Interviewer: What is the target, and where does the binder sit?

Designer: It is a YadA-like family protein from Gammaproteobacteria. The site is mostly a β-sheet rich in glycine, alanine and valine. A 91-residue minibinder pairs a strand with the sheet's edge and lays helices across its face.

Interviewer: Here is the target sequence: MGAIDDRVTNLGDQMQQAFYDTNQRIDDVKKHANAGIAAAMALEAAPYLAGKYTYAVGAAYHGGENAVGVTLRKTADNGRWSLSGGVAAASQGDPSFRVGLSGSFN

And the starting binder, our first lead: SGKKDLEELDDLIKEYLKDLKKAKTPEERKKAFKKFVKKAKKLAEESGGEVEVDEDEGSMMFKMNFPSASDKVLKIIKKMMKKMIKVAENQ

Predicted complex (target, then binder):
């Protein structure tokens, strides 16, 4: 077995390691995606009540990942508009944030 | 009474956040979710909060809503949000 055989074997090992690393990265992306969906599901809108601060707690399980979220809402005294904001923590990834403005008009 | 109920909710969220960090498998995460929901439903029943649980293939969702009118309640909610951010940033 000459030096060429050793080089072929070493290249084969490098290819197997690259394939393994790629599969691990794909699995990690899938976990982060599912955790992000769980976080979005956990960001529940708080009740729309004129003149009040309201809040909601949500939790979710999706695709093997889970999350919890807390949302705070302030509705105008006349009930015509409402501002909400929330944060979620999931089993993977960074915090998720959501803000929303909702209301009615004639 | 609303402050005491919210402090109990903060404790439940703290427990669930610990479970999120610790769980390694989908089964452990599902168990953690169901444990949180069971305790949160009991709290909502005692405090008059609205609860909704929805389950679909491969997914589960829990929602709990409360009216809030006091500055003390807002302060606690802000602290909860900061805690959740810290836990998520450490993952």
């Amino acid at each position: 077995m000459g030096a060429i055989d050793d080089r072929v074997t070493n290249l084969g090992d490098q290819m197997q390691q690259a394939f393994y690393d790629t599969n691990q990265r794909i699995d990690d992306v899938k976990k982060h995606a599912n955790a992000g969906i769980a976080a979005a599901m956990a960001l529940e809108a708080a009740p729309y009540l004129a003149g009040k601060y309201t809040y909601a707690v949500g939790a979710a399980y999706h695709g093997g990942e889970n999350a919890v979220g807390v949302t705070l809402r302030k509705t105008a005294d006349n009930g015509r508009w409402s501002l909400s904001g929330g944060v979620a923590a999931a089993s993977q990834g960074d915090p998720s944030f959501r803000v929303g403005l909702s209301g009615s008009f004639n | 009474s609303g402050k005491k109920d919210l402090e109990e909710l903060d404790d439940l969220i703290k427990e669930y956040l610990k479970d999120l960090k610790k769980a390694k498998t989908p089964e452990e995460r599902k168990k953690a979710f169901k444990k949180f929901v069971k305790k949160a439903k009991k709290l909502a029943e005692e405090s008059g909060g609205e609860v909704e649980v929805d389950e679909d293939e491969g997914s589960m969702m829990f929602k709990m809503n409360f009216p809030s009118a006091s500055d003390k309640v807002l302060k606690i909610i802000k602290k909860m949000m900061k805690k959740m951010i810290k836990v998520a940033e450490n993952q």

What is the evidence?

Designer: All structures and binding effects are computational predictions, with no experimental measurements behind them.

Interviewer: What does L17→M do in the binder's first helix?

Designer: Predicted affinity is essentially unchanged, so the lead stays. Methionine rests on target V68 as leucine does, suggesting either hydrophobic chain serves.

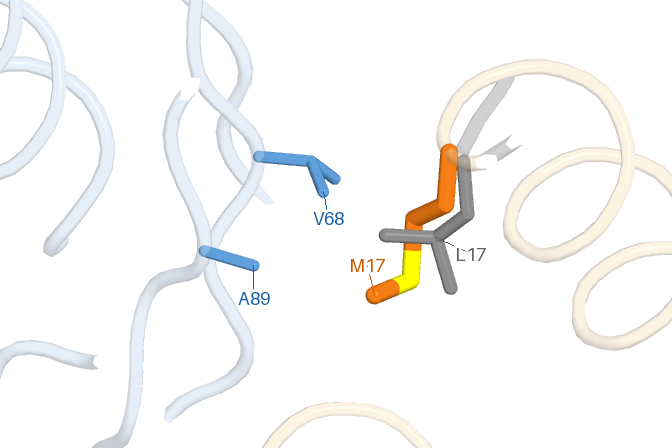
L17→M near target V68 and A89, with the old side chain gray, the new one orange and target residues blue. Each close-up shows one of several predicted models, with close polar atoms joined by dashes; some don't hold up in repeat predictions, and the text doesn't count them.

Interviewer: And I85→W, in the third helix?

Designer: It scores level with the current lead and is dropped. Tryptophan covers the same target patch, V87, P95 and F97, with no evident benefit from its bulk.

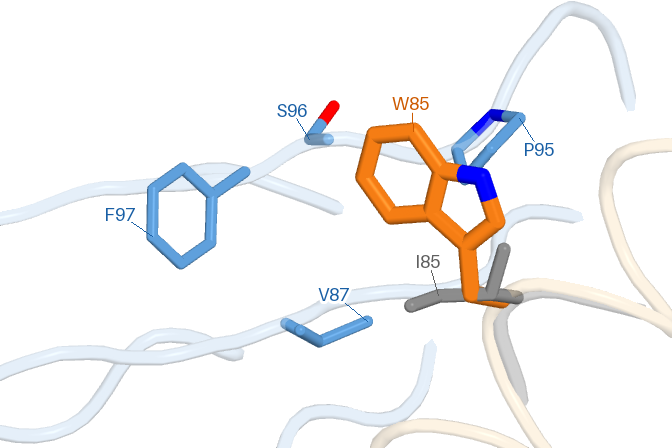
I85→W beside target V87, P95 and F97.

Interviewer: What about S59→V with L74→T?

Designer: This mutant scores far below the current lead. In the lead, S59 on the pairing strand hydrogen-bonds to target H62, while third-helix L74 lies against target Y53 and L72. Valine lacks the hydroxyl and threonine is smaller and more polar, but the mutant's placement is too uncertain to show which matters.

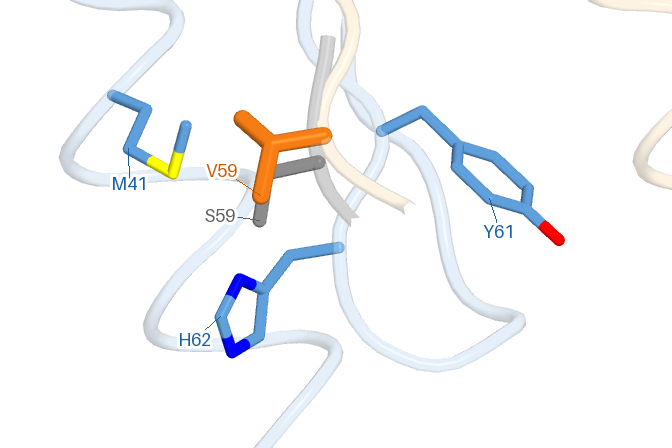
S59→V near target M41, Y61 and H62.

Interviewer: How does Y16→T with F33→V fare?

Designer: Predicted affinity falls sharply. Y16 spans target N66, A67 and V68 and hydrogen-bonds to the A67 backbone; threonine keeps only V68. In the second helix, valine at 33 loses target A59 and picks up N66. Either lost ring could be responsible.

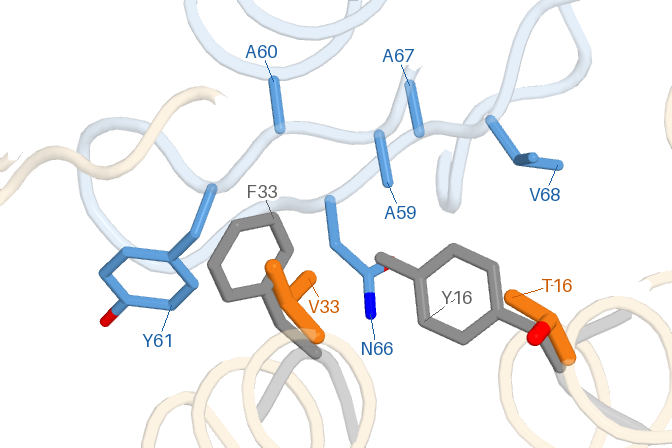
F33→V and Y16→T around target A59, Y61, N66 and V68.

Interviewer: And F33→L alone?

Designer: It is predicted to destabilize the complex greatly. Leucine also trades target A59 for N66, and binder Y16 loses its hold on target A67. The phenyl ring probably fills space above the tiny alanine that smaller side chains cannot.

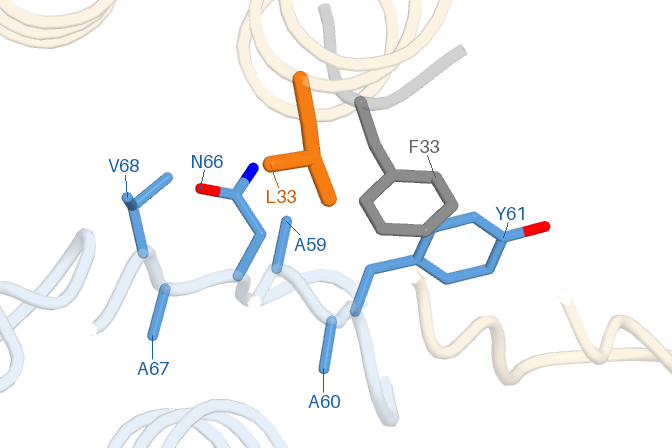
F33→L near target A59, A60, Y61 and N66.

Interviewer: What happens with F36→L, a helical turn along?

Designer: Predicted affinity drops steeply. Phenylalanine sits against target A59, which leucine only grazes. This flat stretch of sheet seems to need the ring's reach.

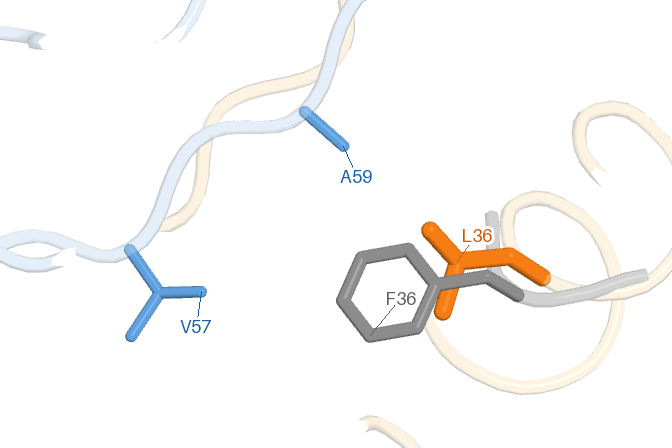
F36→L beside target V57 and A59.

Interviewer: What of K63→H and M64→F on the pairing strand?

Designer: Together they score below the current lead. Histidine replaces a salt bridge to target E44 with a hydrogen bond. Phenylalanine keeps the backbone pairing with target V57 and adds packing on V57 and A59, but binder Y16 loses its hydrogen bond. Lost charge or crowding could explain the result.

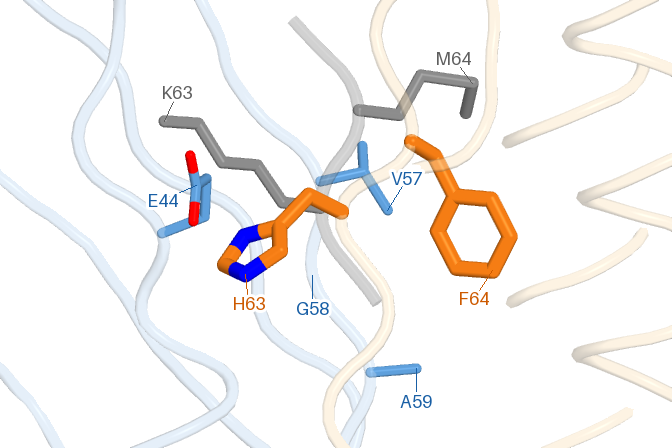
M64→F and K63→H near target E44, V57 and A59.

Interviewer: And L17→A with E89→Y?

Designer: The pair is predicted to destabilize the complex. L17 touches target V68, and E89, late in the third helix, touches target P95. Neither replacement holds a steady contact, so either loss may contribute.

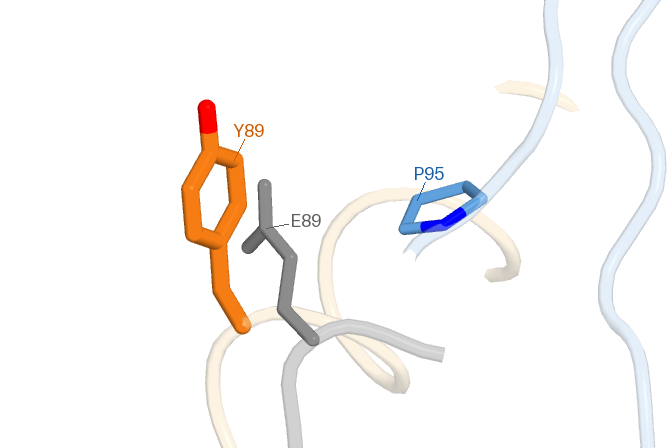
E89→Y near target P95.

Interviewer: How about L20→M with M84→V?

Designer: Predicted affinity rises, and this mutant becomes the current lead. In the first helix, M20 keeps target N66 and exchanges S91 for A67 and A90. In the third, V84 gives up target V68, G69 and V70, keeps V87 and A88, and adds A89. The helices may sit more snugly, though neither mutation can be credited alone.

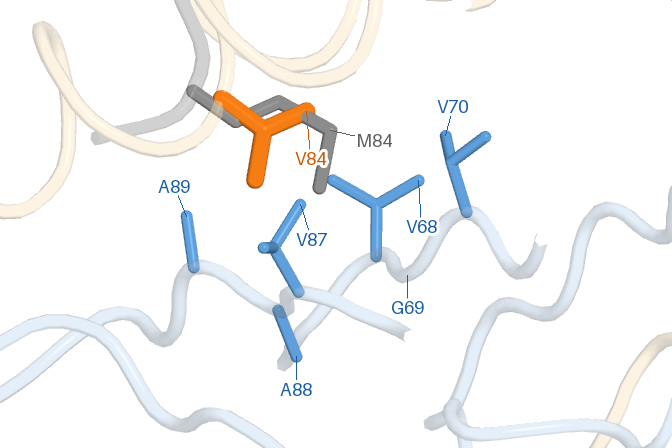
M84→V among target V68, V70, V87, A88 and A89.

Interviewer: What does V73→M do, early in the third helix?

Designer: It is predicted to stabilize the complex and joins M20 and V84 in the current lead. Both side chains contact target Y55, so no new partner explains the gain. Longer, flexible methionine may fit the aromatic ring better.

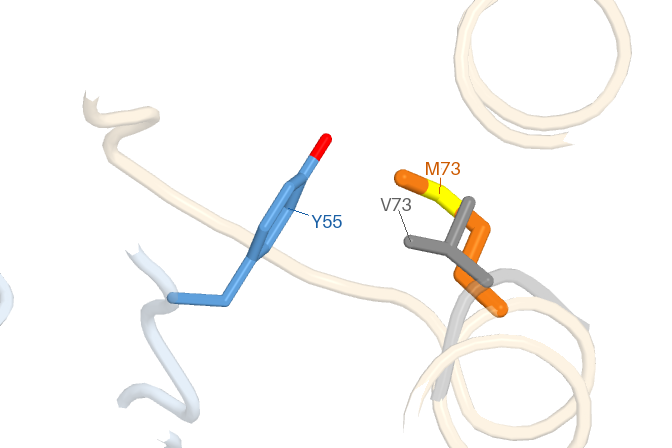
V73→M beside target Y55.

Interviewer: And A88→H, near the binder's end?

Designer: Predicted affinity holds steady, so alanine stays. Histidine swaps packing on target A89 and P95 for a hydrogen bond to the target's A90 backbone, while binder Q91 loses its own bond there. It looks like an even trade.

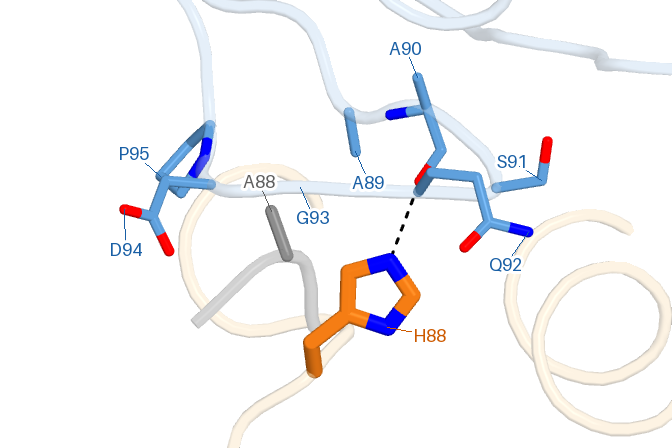
A88→H near target A89, A90 and P95.

Interviewer: What about D54→K with G58→D?

Designer: The mutant scores alongside the current lead and is not kept. Position 54, on the binder's first strand, has no lasting target contact with either charge. Loop position 58 keeps its backbone hydrogen bond to target G63.

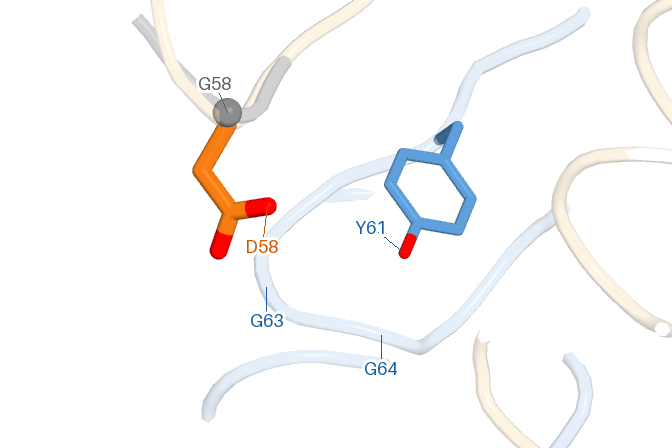
G58→D near target Y61, G63 and G64.

Interviewer: And F66→N with V84→A?

Designer: Predicted affinity falls. Asparagine still touches target Y55 but loses the backbone pairing with it, and binder A69 and M73 lose that tyrosine too. Alanine at 84 leaves target V87 and A88 and just brushes A89. A frayed strand end, thinner packing or both may be responsible.

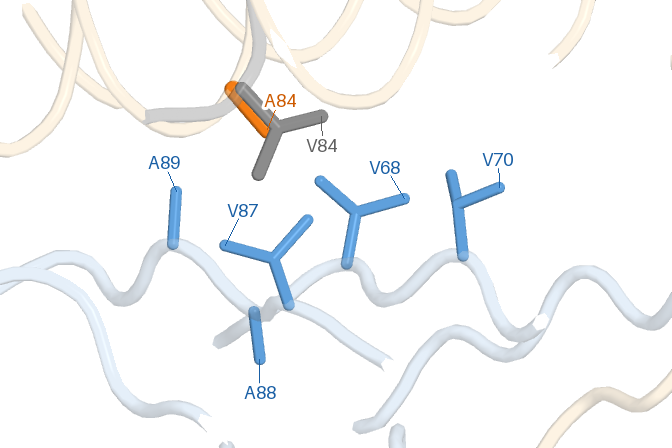
V84→A near target V87, A88 and A89.

Interviewer: How does I85→V fare?

Designer: No real change in stability is predicted, and the lead stands. Valine keeps target V87 and F97 and also touches P95. Given the tryptophan result, this spot seems tolerant of hydrophobic residues of quite different sizes.

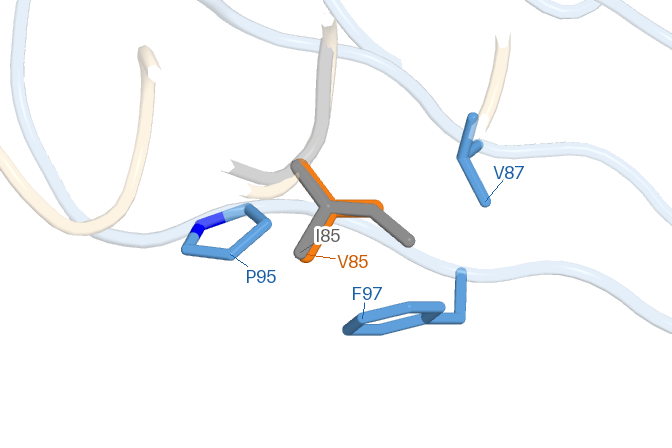
I85→V beside target V87, P95 and F97.

Interviewer: What about Y16→F?

Designer: It scores on a par with the current lead, which keeps tyrosine. The hydrogen bond to target A67 disappears, but the ring still covers N66, A67 and V68. The hydroxyl appears dispensable.

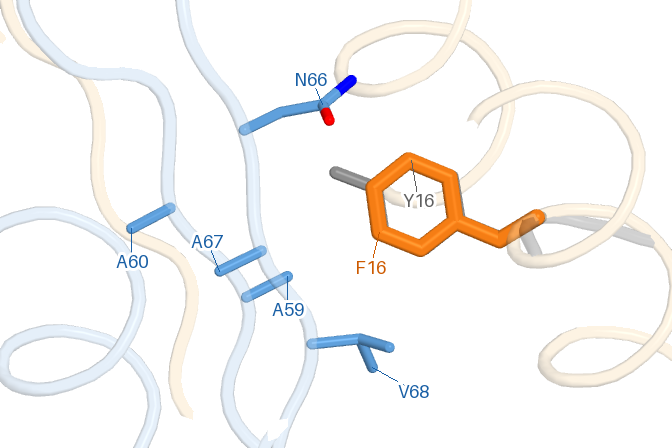
Y16→F over target N66, A67 and V68.

Interviewer: And G58→D by itself?

Designer: Predicted affinity is about the same, so glycine remains. The bond to target G63 persists, as it uses only backbone atoms. Binder P26 loses its hydrogen bond to target Y61 at no apparent net cost.

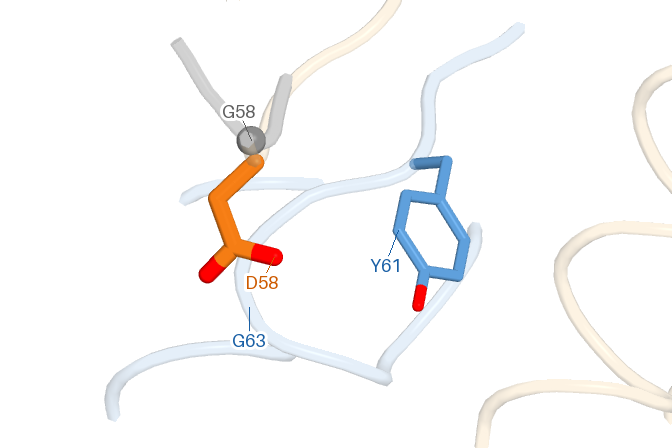
G58→D beside target Y61 and G63.

Interviewer: What happens with I77→V and I85→V together?

Designer: They leave predicted stability roughly unchanged and are not carried forward. In the third helix, V77 retains target Y55 and L72, while V85 keeps V87 and F97 and adds P95. Slight trimming seems tolerated at both.

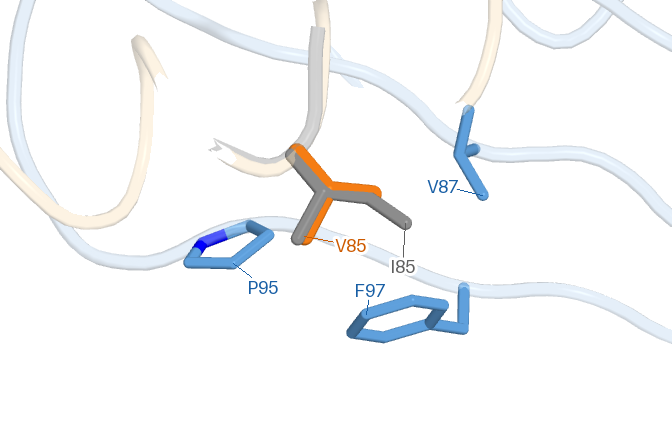
I85→V near target V87, P95 and F97.

Interviewer: Which design is best overall?

Designer: The one carrying L20→M, M84→V and V73→M. It scores far above the start, with a confidently predicted interface.

Its sequence is: SGKKDLEELDDLIKEYLKDMKKAKTPEERKKAFKKFVKKAKKLAEESGGEVEVDEDEGSMMFKMNFPSASDKMLKIIKKMMKKVIKVAENQ

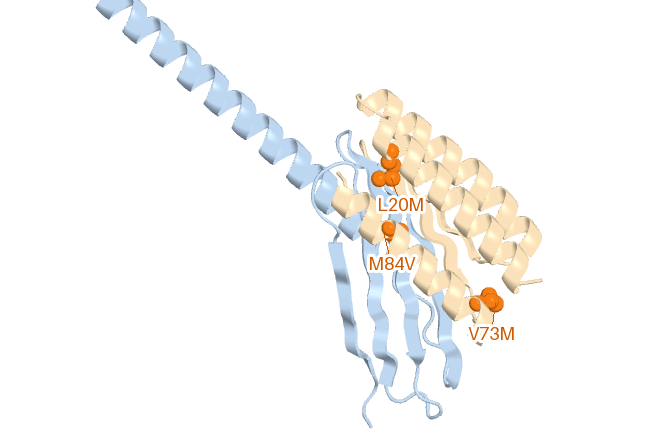
The final complex, with the target pale blue, the binder pale orange and side chains that differ from the start as orange spheres.

Interviewer: So what does this target want from a binder?

Designer: The predictions favor a strand whose M60, F62, M64 and F66 pair by backbone with target Y61, A59, V57 and Y55, and hydrophobic side chains covering the sheet. They favor phenylalanine at binder 33 and 36 over target A59, methionine at 73 against target Y55, and M20 together with V84. Either tyrosine or phenylalanine serves at 16, and leucine or methionine at 17. Binder positions 58, 77, 85 and 88 tolerate the changes tried, without gain.

They disfavor shrinking F33 or F36. With less certainty, because these mutations come in pairs, they also favor keeping S59 for target H62, K63 for target E44, M64, F66, L74 and E89, and avoiding threonine at 16 or alanine at 17 and 84.